Client: The target is a DUF943 family protein from Erwinia tracheiphila: MRDQQVCVTTDILVNNFPYTDKGKIDWWLKNKDMFKEKYGIPKPDSDGSFTVNFWDFGDGYVETDGYDRLCFSDMKPPLNCINKNSLMFVKNGKNTGMSFWVDGGIYRVKENGKTVKSNYE

The starting antibody Fv, numbered sequentially along each chain, is: VH: EVQLVESGGGLVQPKGSLKLSCATSGFTFSNYTMHWVRQAPGKDLEWVARIRSKSKNYATYYAASVKDRITISRDDSQSMLYLEMNSLRSEDTAMYYCVRQDEITLLPLFDFWGQGTTLTVSS VL: EIQMTQTTSSLSASLGDRVTISCRASQDINGFLNWYQQQPDGAVKLLIYYAEDLHSGVPSRFSGSGSGTDYSLTITNLEQEDIATYFCQQASRYSSTFGGGTKLEIK

Folding the sequences together gives this model.
């Protein structure tokens, strides 16, 4: 089943997201101009920093479990939460630069433009 | 709310053994990598061991200073973390912290710490 | 292993002051540096992760900066509750190492 949703601010709920780390990163790079044009995402701070979170929508909205679910206060309870299944964070840090936080680790964009895996075992 | 409560510390003779426990609540324990971190009196914090979640086949890792003397283990059905220590030495005297690794950000950072339990190895 | 150095072991400051605590790594850690606060009673909590990102619930008067081998924690508008020891931690390797700590006292 395919369903893609854009959620409030920096949290984006998706279905049918690429499964591989490279696929996820390439997908963002291919679609980032569309997100900026249509949704104004990312929304940089004054120093240019931002974070965009991609969450798996999975089985849709669920009730809070009191523990580890992400809940949206602007939605009507009880079905206002998702399971926290992170697919990717796209981050631009003031001092840390651009990075992609995916299943296999954190990939950083170096000064030479290359994207390299930067955290280890 | 997330809670980590260590127990089982105390006074032990050199070459003795002790098993520390950490009771956890307020989160889905089986999804998290867990650690032990210790601090000897007046010394730096020292990472001791980790045990991965069920999905990572409970893989264990140890600091070189404690390898072969310490076993980290967990019981997901009771939400308990353990540290079994053998052949205790005076340098094992420390406050021992039960620590949760944040798995959501995919960064090995320690987002919740217990209050600690003190192990003293007598001279 | 990667050694973390906090050369200042203690600091005294007045309420409302701005202080900066430094941390140096023995090699490039690519921004994989976290900051922790340890209360006098021993309780520890995460403040900053990935050099500059605030953990949930941490006041904005805390900030982190740095890259490569040199990192800092800045606390502005010091409050009484900020009396604590502050530790840096490298997270570039899973066998993490910690700095020696900087004890902050309010005069």
């Amino acid at each position: 089943m395919r369903d893609q949703q854009v959620c409030v601010t920096t949290d984006i709920l998706v279905n049918n997201f690429p499964y591989t780390d490279k696929g996820k990163i390439d997908w963002w790079l291919k679609n980032k101009d569309m997100f900026k044009e249509k949704y104004g995402i990312p929304k940089p701070d004054s120093d240019g920093s931002f974070t965009v979170n991609f969450w798996d929508f999975g089985d849709g909205y669920v009730e809070t479990d009191g523990y580890d679910r992400l809940c949206f206060s602007d939605m009507k309870p009880p079905l206002n939460c998702i399971n926290k299944n992170s697919l990717m964070f796209v981050k631009n840090g003031k001092n840390t630069g651009m990075s992609f936080w995916v299943d296999g680790g954190i990939y950083r964009v170096k000064e030479n433009g290359k994207t390299v895996k930067s955290n280890y075992e | 709310e997330v809670q980590l409560v260590e127990s089982g510390g105390g006074l032990v003779q050199p070459k003795g053994s002790l098993k520390l426990s950490c009771a956890t609540s307020g989160f889905t324990f089986s999804n998290y990598t867990m650690h032990w971190v210790r601090q000897a009196p007046g010394k730096d914090l020292e990472w001791v061991a980790r045990i991965r979640s069920k999905s990572k086949n409970y893989a264990t890792y140890y600091a070189a200073s404690v390898k072969d003397r310490i076993t980290i283990s967990r019981d997901d059905s009771q939400s308990m973390l353990y540290l079994e220590m053998n052949s205790l030495r005076s340098e094992d005297t420390a406050m021992y912290y039960c620590v949760r690794q944040d798995e959501i950000t995919l960064l090995p950072l320690f987002d919740f710490w217990g209050q600690g339990t003190t192990l003293t190895v007598s001279s | 292993e990667i050694q973390m150095t906090q050369t200042t072991s203690s600091l005294s400051a007045s309420l409302g002051d701005r202080v900066t605590i430094s941390c140096r790594a023995s090699q490039d850690i690519n921004g994989f540096l976290n900051w922790y606060q340890q209360q006098p009673d021993g309780a520890v909590k995460l403040l900053i992760y990935y050099a500059e990102d605030l953990h949930s619930g941490v006041p904005s008067r805390f900030s982190g900066s740095g890259s490569g081998t040199d990192y800092s924690l800045t606390i502005t508008n010091l409050e009484q509750e900020d009396i604590a020891t502050y530790f840096c931690q490298q997270a570039s390797r899973y066998s993490s190492t910690f700095g020696g700590g900087t004890k902050l006292e309010i005069k």

Consultant: All structures and binding outcomes here are computer predictions, not measurements.

Client: The first variant changes VL serine 96 to arginine, where the serine has no steady target contact. Does that strengthen or weaken the complex?

Consultant: It is predicted to strengthen it. The arginine hydrogen-bonds to the backbone of target Glu121, probably because it spans a gap serine cannot. This becomes the working design.

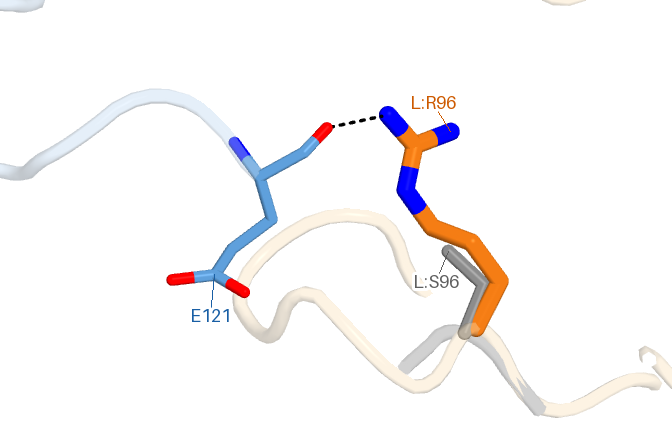
VL serine 96 to arginine beside Glu121, with the old side chain gray, the new one orange and the target blue. Here and below, any dashes link polar atoms that lie close in one sampled model; the text goes by what most predictions agree on, which may be fewer bonds.

Client: Next come VH proline 108 to leucine, VL asparagine 30 to tyrosine and VL tyrosine 50 to isoleucine. On the target, the proline meets Tyr120, the asparagine hydrogen-bonds to Arg108, and the tyrosine lies against Lys91, Thr96 and Trp101. How does recognition change?

Consultant: Predicted recognition worsens greatly. No reliable bound arrangement emerges, and the blame cannot be divided among the replacements.

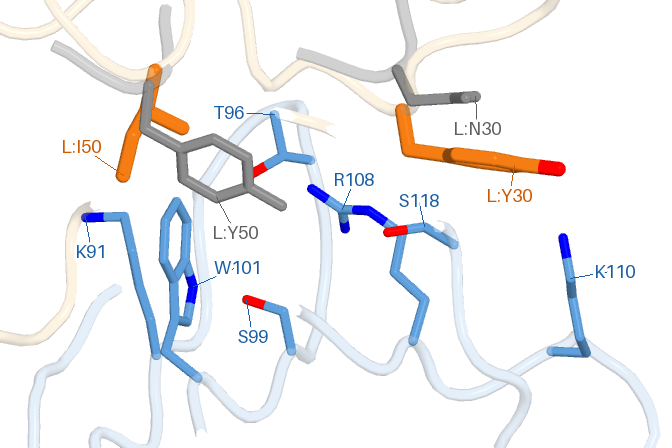
VL tyrosine 50 to isoleucine and asparagine 30 to tyrosine, near target Lys91, Trp101 and Arg108.

Client: VH Tyr32 hydrogen-bonds to target Asp68. Is tyrosine 32 to glutamine expected to increase affinity?

Consultant: No, little change is expected. Glutamine makes no lasting contact, so that bond seems dispensable. The tyrosine stays.

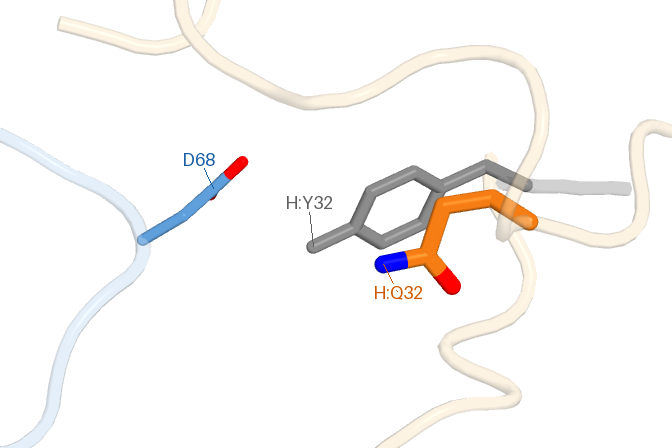
VH tyrosine 32 to glutamine beside target Asp68.

Client: What does VH glycine 26 to asparagine do to the complex? The glycine only grazes target Tyr67.

Consultant: Its predicted strength hardly moves. Asparagine also just skims Tyr67, suggesting a peripheral position, and is not adopted.

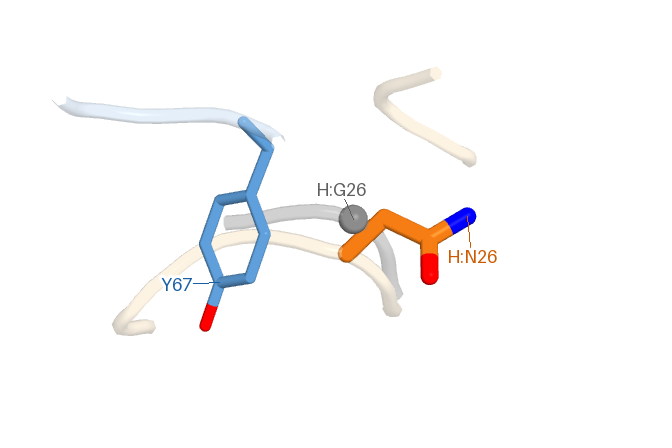
VH glycine 26 to asparagine near target Tyr67.

Client: Take VL asparagine 30 to glutamate, tyrosine 50 to methionine and glutamate 52 to tyrosine. The first two original residues contact target Arg108 and the Trp101 area, while VL Glu52 hydrogen-bonds along target Lys94 to Thr96. How is recognition altered?

Consultant: It is predicted to be far worse, with no dependable binding geometry. Losing an aromatic face and a hydrogen-bond network together may explain it, but no replacement is isolated.

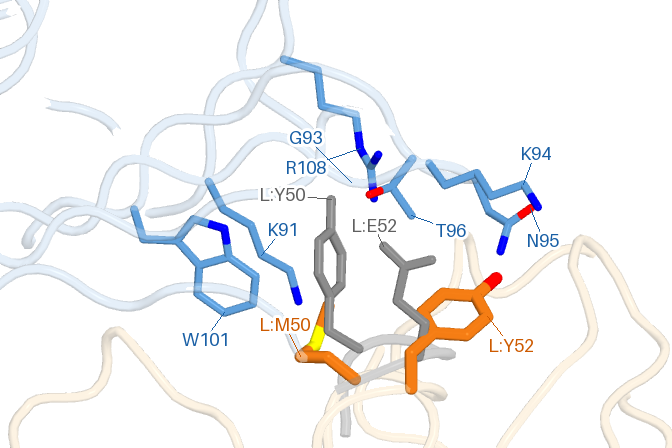
VL glutamate 52 to tyrosine and tyrosine 50 to methionine, near target Lys94, Asn95 and Trp101.

Client: VL Tyr94 rests against target Glu121. Should tyrosine 94 to histidine raise affinity?

Consultant: No, a decrease is expected. Histidine adds a hydrogen bond to Glu121, but VL Asn30 loses one to target Arg108 and some VH packing disappears. The new bond apparently does not cover those losses, so tyrosine remains.

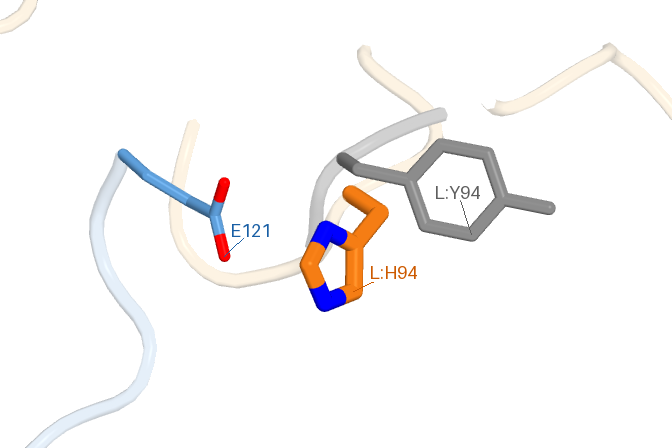
VL tyrosine 94 to histidine beside target Glu121.

Client: Now VH glutamine 101 to asparagine, leucine 106 to isoleucine and proline 108 to methionine. The glutamine brushes target Glu121, the leucine nestles among target Ser86, Met88, Phe89, Trp101 and Val102, and the proline meets target Tyr120. Stronger or weaker?

Consultant: Much weaker, by prediction, with no credible docking. All three lie in CDR-H3, whose shape may be disturbed.

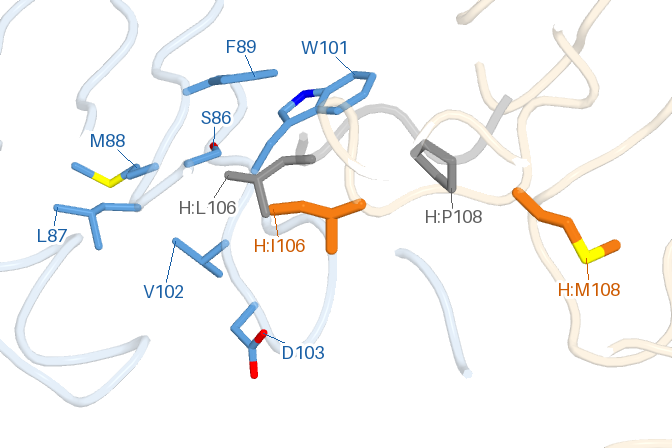
VH leucine 106 to isoleucine and proline 108 to methionine, near target Phe89, Trp101 and Val102.

Client: How does VH proline 108 to glycine alone, at that Tyr120 contact, affect recognition?

Consultant: Modelled recognition worsens sharply, again without a trustworthy complex. Proline probably braces the loop as well as touching the target. Its loss could also account for the leucine and methionine variants, though those carry other replacements.

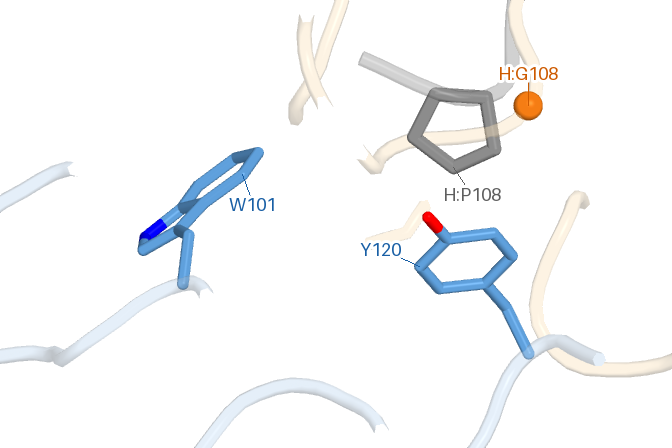
VH proline 108 to glycine near target Trp101 and Tyr120.

Client: VL Phe32 covers target Ile106, Arg108 and Ser118. Is higher affinity expected from phenylalanine 32 to asparagine?

Consultant: No, it is expected to stay similar. Asparagine scarcely reaches Ile106, but VH Ile104 gains a backbone hydrogen bond with target Ser86, and such gains may compensate. Phenylalanine is retained.

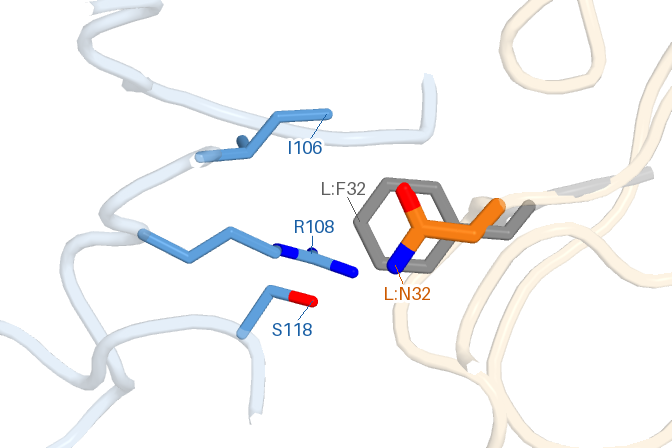
VL phenylalanine 32 to asparagine beside target Ile106, Arg108 and Ser118.

Client: VH Leu106 sits in the patch around target Phe89, Trp101 and Val102. Does leucine 106 to proline strengthen or weaken the complex?

Consultant: It strengthens the predicted complex greatly. The binder shifts, setting the proline against target Trp101 and Gly105 with a backbone hydrogen bond to target Tyr120, while VH Thr105 meets target Phe89. The ring may hold the loop in a better-fitting shape. This is now the working design.

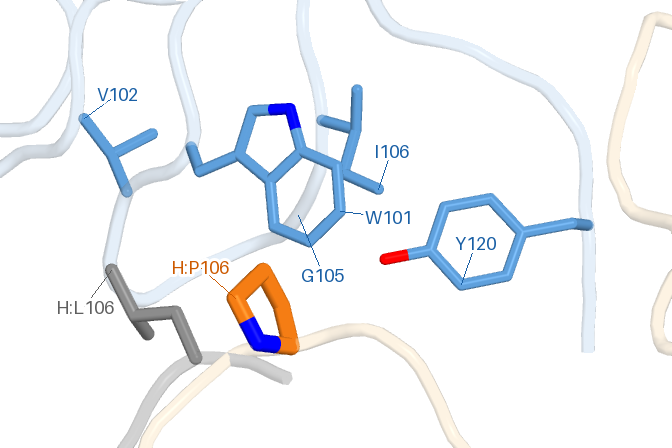
VH leucine 106 to proline near target Trp101, Gly105 and Tyr120, with the old binder laid onto the new pose.

Client: Consider VH leucine 107 to tyrosine, VL glycine 31 to histidine and VL tyrosine 94 to leucine. On the target, the leucine contacts Trp101 and Ile106, the glycine grazes Arg108, and the tyrosine engages Glu121. What happens to recognition?

Consultant: It improves in the prediction. VH Tyr107 and VL Leu94 preserve the old contacts, while VL His31 touches target Thr96 and hydrogen-bonds to target Arg108 and the Asn95 backbone. Filling the space beside glycine plausibly helps, but the credit belongs to the set. All three enter the working design.

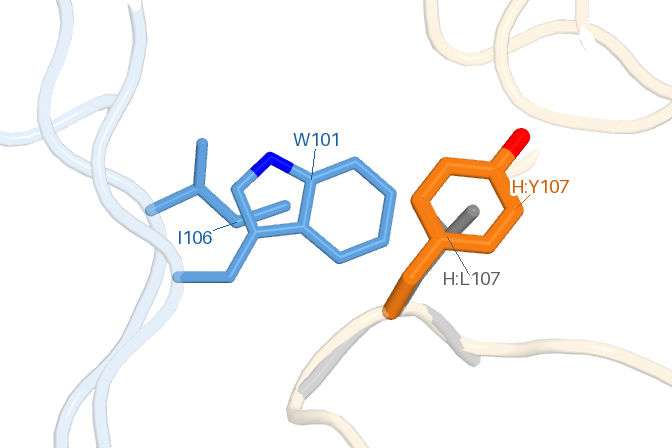
VH leucine 107 to tyrosine beside target Trp101 and Ile106.

Client: What about VH threonine 28 to leucine, tyrosine 32 to lysine and proline 106 to asparagine? The threonine hydrogen-bonds to target Asp68, the tyrosine now only skims it, and the proline contacts target Trp101, Gly105 and Tyr120. Should affinity rise?

Consultant: No, it is expected to fall. Leucine loses the Asp68 bonding, lysine finds no stable partner, and asparagine makes only glancing contacts. Losing the proline's fit is a plausible but unisolated cause. The variant is set aside.

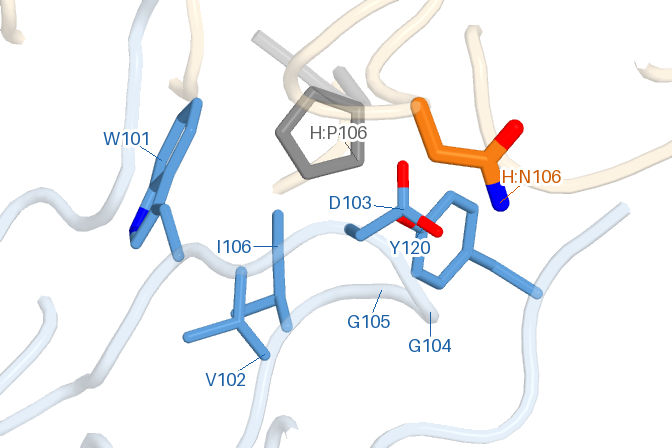
VH proline 106 to asparagine near target Trp101, Gly105 and Tyr120.

Client: VH Ile104 leans on target Trp55 and Lys84. Does isoleucine 104 to threonine strengthen the complex or weaken it?

Consultant: Neither, as modelled. Threonine keeps only the Trp55 contact, suggesting that reaching Lys84 matters little. Isoleucine stays.

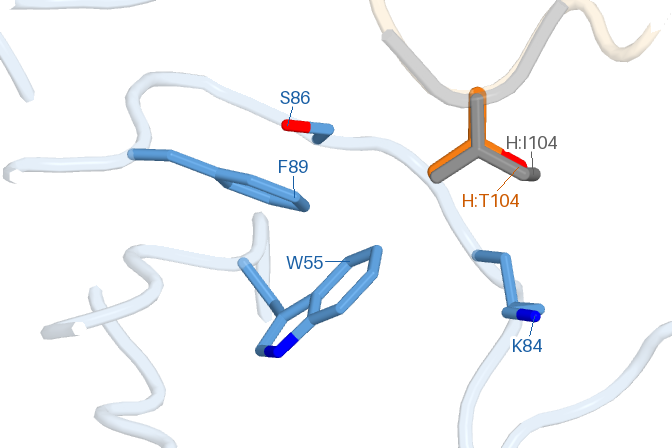
VH isoleucine 104 to threonine beside target Trp55 and Lys84.

Client: Then VH threonine 105 to isoleucine, VL phenylalanine 32 to asparagine and VL leucine 94 to tyrosine. On the target, the threonine meets Phe89 and Trp101, the phenylalanine Ile106, Ser118 and Tyr120, and the leucine Glu121. How does recognition respond?

Consultant: Predicted recognition deteriorates badly. The isoleucine and tyrosine keep their predecessors' contacts, but asparagine loses the ring's packing, and VL Asn30 and Tyr50 lose hydrogen bonds to target Arg108. That asparagine was tolerated before the binder shifted, so the cause could be its new setting, the other replacements or their combination.

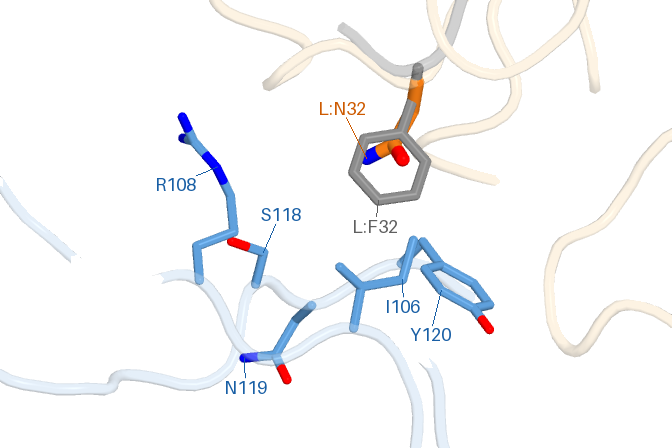
VL phenylalanine 32 to asparagine near target Ile106, Arg108 and Tyr120.

Client: Back at the Trp55 and Lys84 contact, is VH isoleucine 104 to valine expected to increase affinity?

Consultant: No real change is expected. Valine reaches both target residues, so a smaller branched side chain seems sufficient. The working design is unchanged.

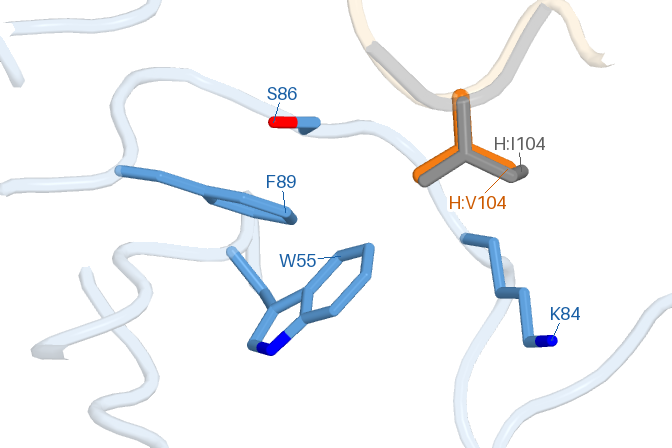
VH isoleucine 104 to valine beside target Trp55 and Lys84.

Client: VH Tyr107 lies against target Trp101 and Ile106. Does tyrosine 107 to phenylalanine make the complex stronger or weaker?

Consultant: It is predicted to do neither. Phenylalanine keeps both contacts, implying that the hydroxyl adds little. Tyrosine remains.

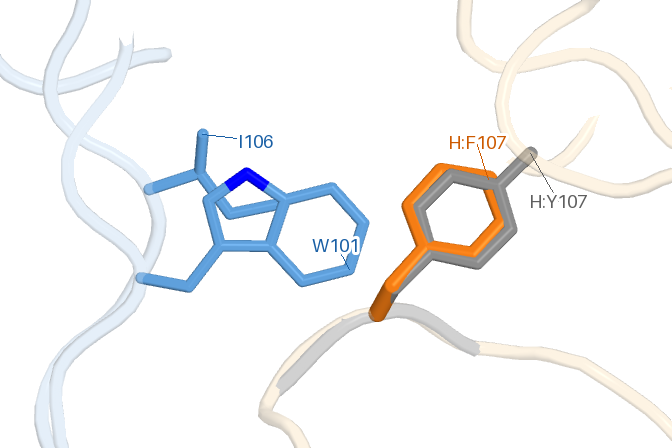
VH tyrosine 107 to phenylalanine beside target Trp101 and Ile106.

Client: Which design is best overall?

Consultant: The one carrying VH Pro106 and Tyr107 with VL His31, Leu94 and Arg96. It is predicted to bind far better than the start, with a confidently modelled interface: VH: EVQLVESGGGLVQPKGSLKLSCATSGFTFSNYTMHWVRQAPGKDLEWVARIRSKSKNYATYYAASVKDRITISRDDSQSMLYLEMNSLRSEDTAMYYCVRQDEITPYPLFDFWGQGTTLTVSS VL: EIQMTQTTSSLSASLGDRVTISCRASQDINHFLNWYQQQPDGAVKLLIYYAEDLHSGVPSRFSGSGSGTDYSLTITNLEQEDIATYFCQQASRLSRTFGGGTKLEIK

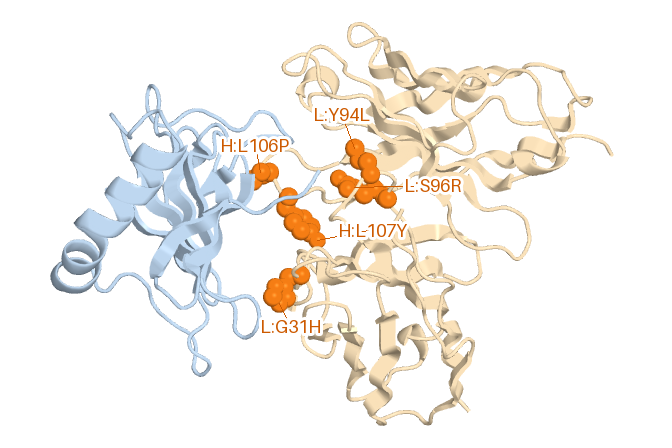
The final complex, with the target pale blue, the binder pale orange and side chains that differ from the start as orange spheres.

Client: What does this target want from a binder?

Consultant: The predictions favor a braced CDR-H3 against target Trp101, Ile106 and Tyr120, with prolines at VH 106 and 108 and an aromatic ring, with or without a hydroxyl, at VH 107. VH 104 accepts isoleucine, valine or threonine against target Trp55.

Around that core, they favor VL Arg96 reaching the backbone of target Glu121. The best design also has VL Asn30, His31 and Tyr50 hydrogen-bonding to target Arg108, VL Glu52 bonding along target Lys94 to Thr96, and salt bridges from VL Asp53 to target Lys91 and VL Arg93 to target Glu121, though their separate contributions are unknown.

They disfavor replacing VH Pro108, putting histidine at VL 94, and the combinations that remove VH Pro106, VL Tyr50, or VH Thr105 together with VL Phe32. The replacements tried alone at VH 26 and 32 offer no predicted gain.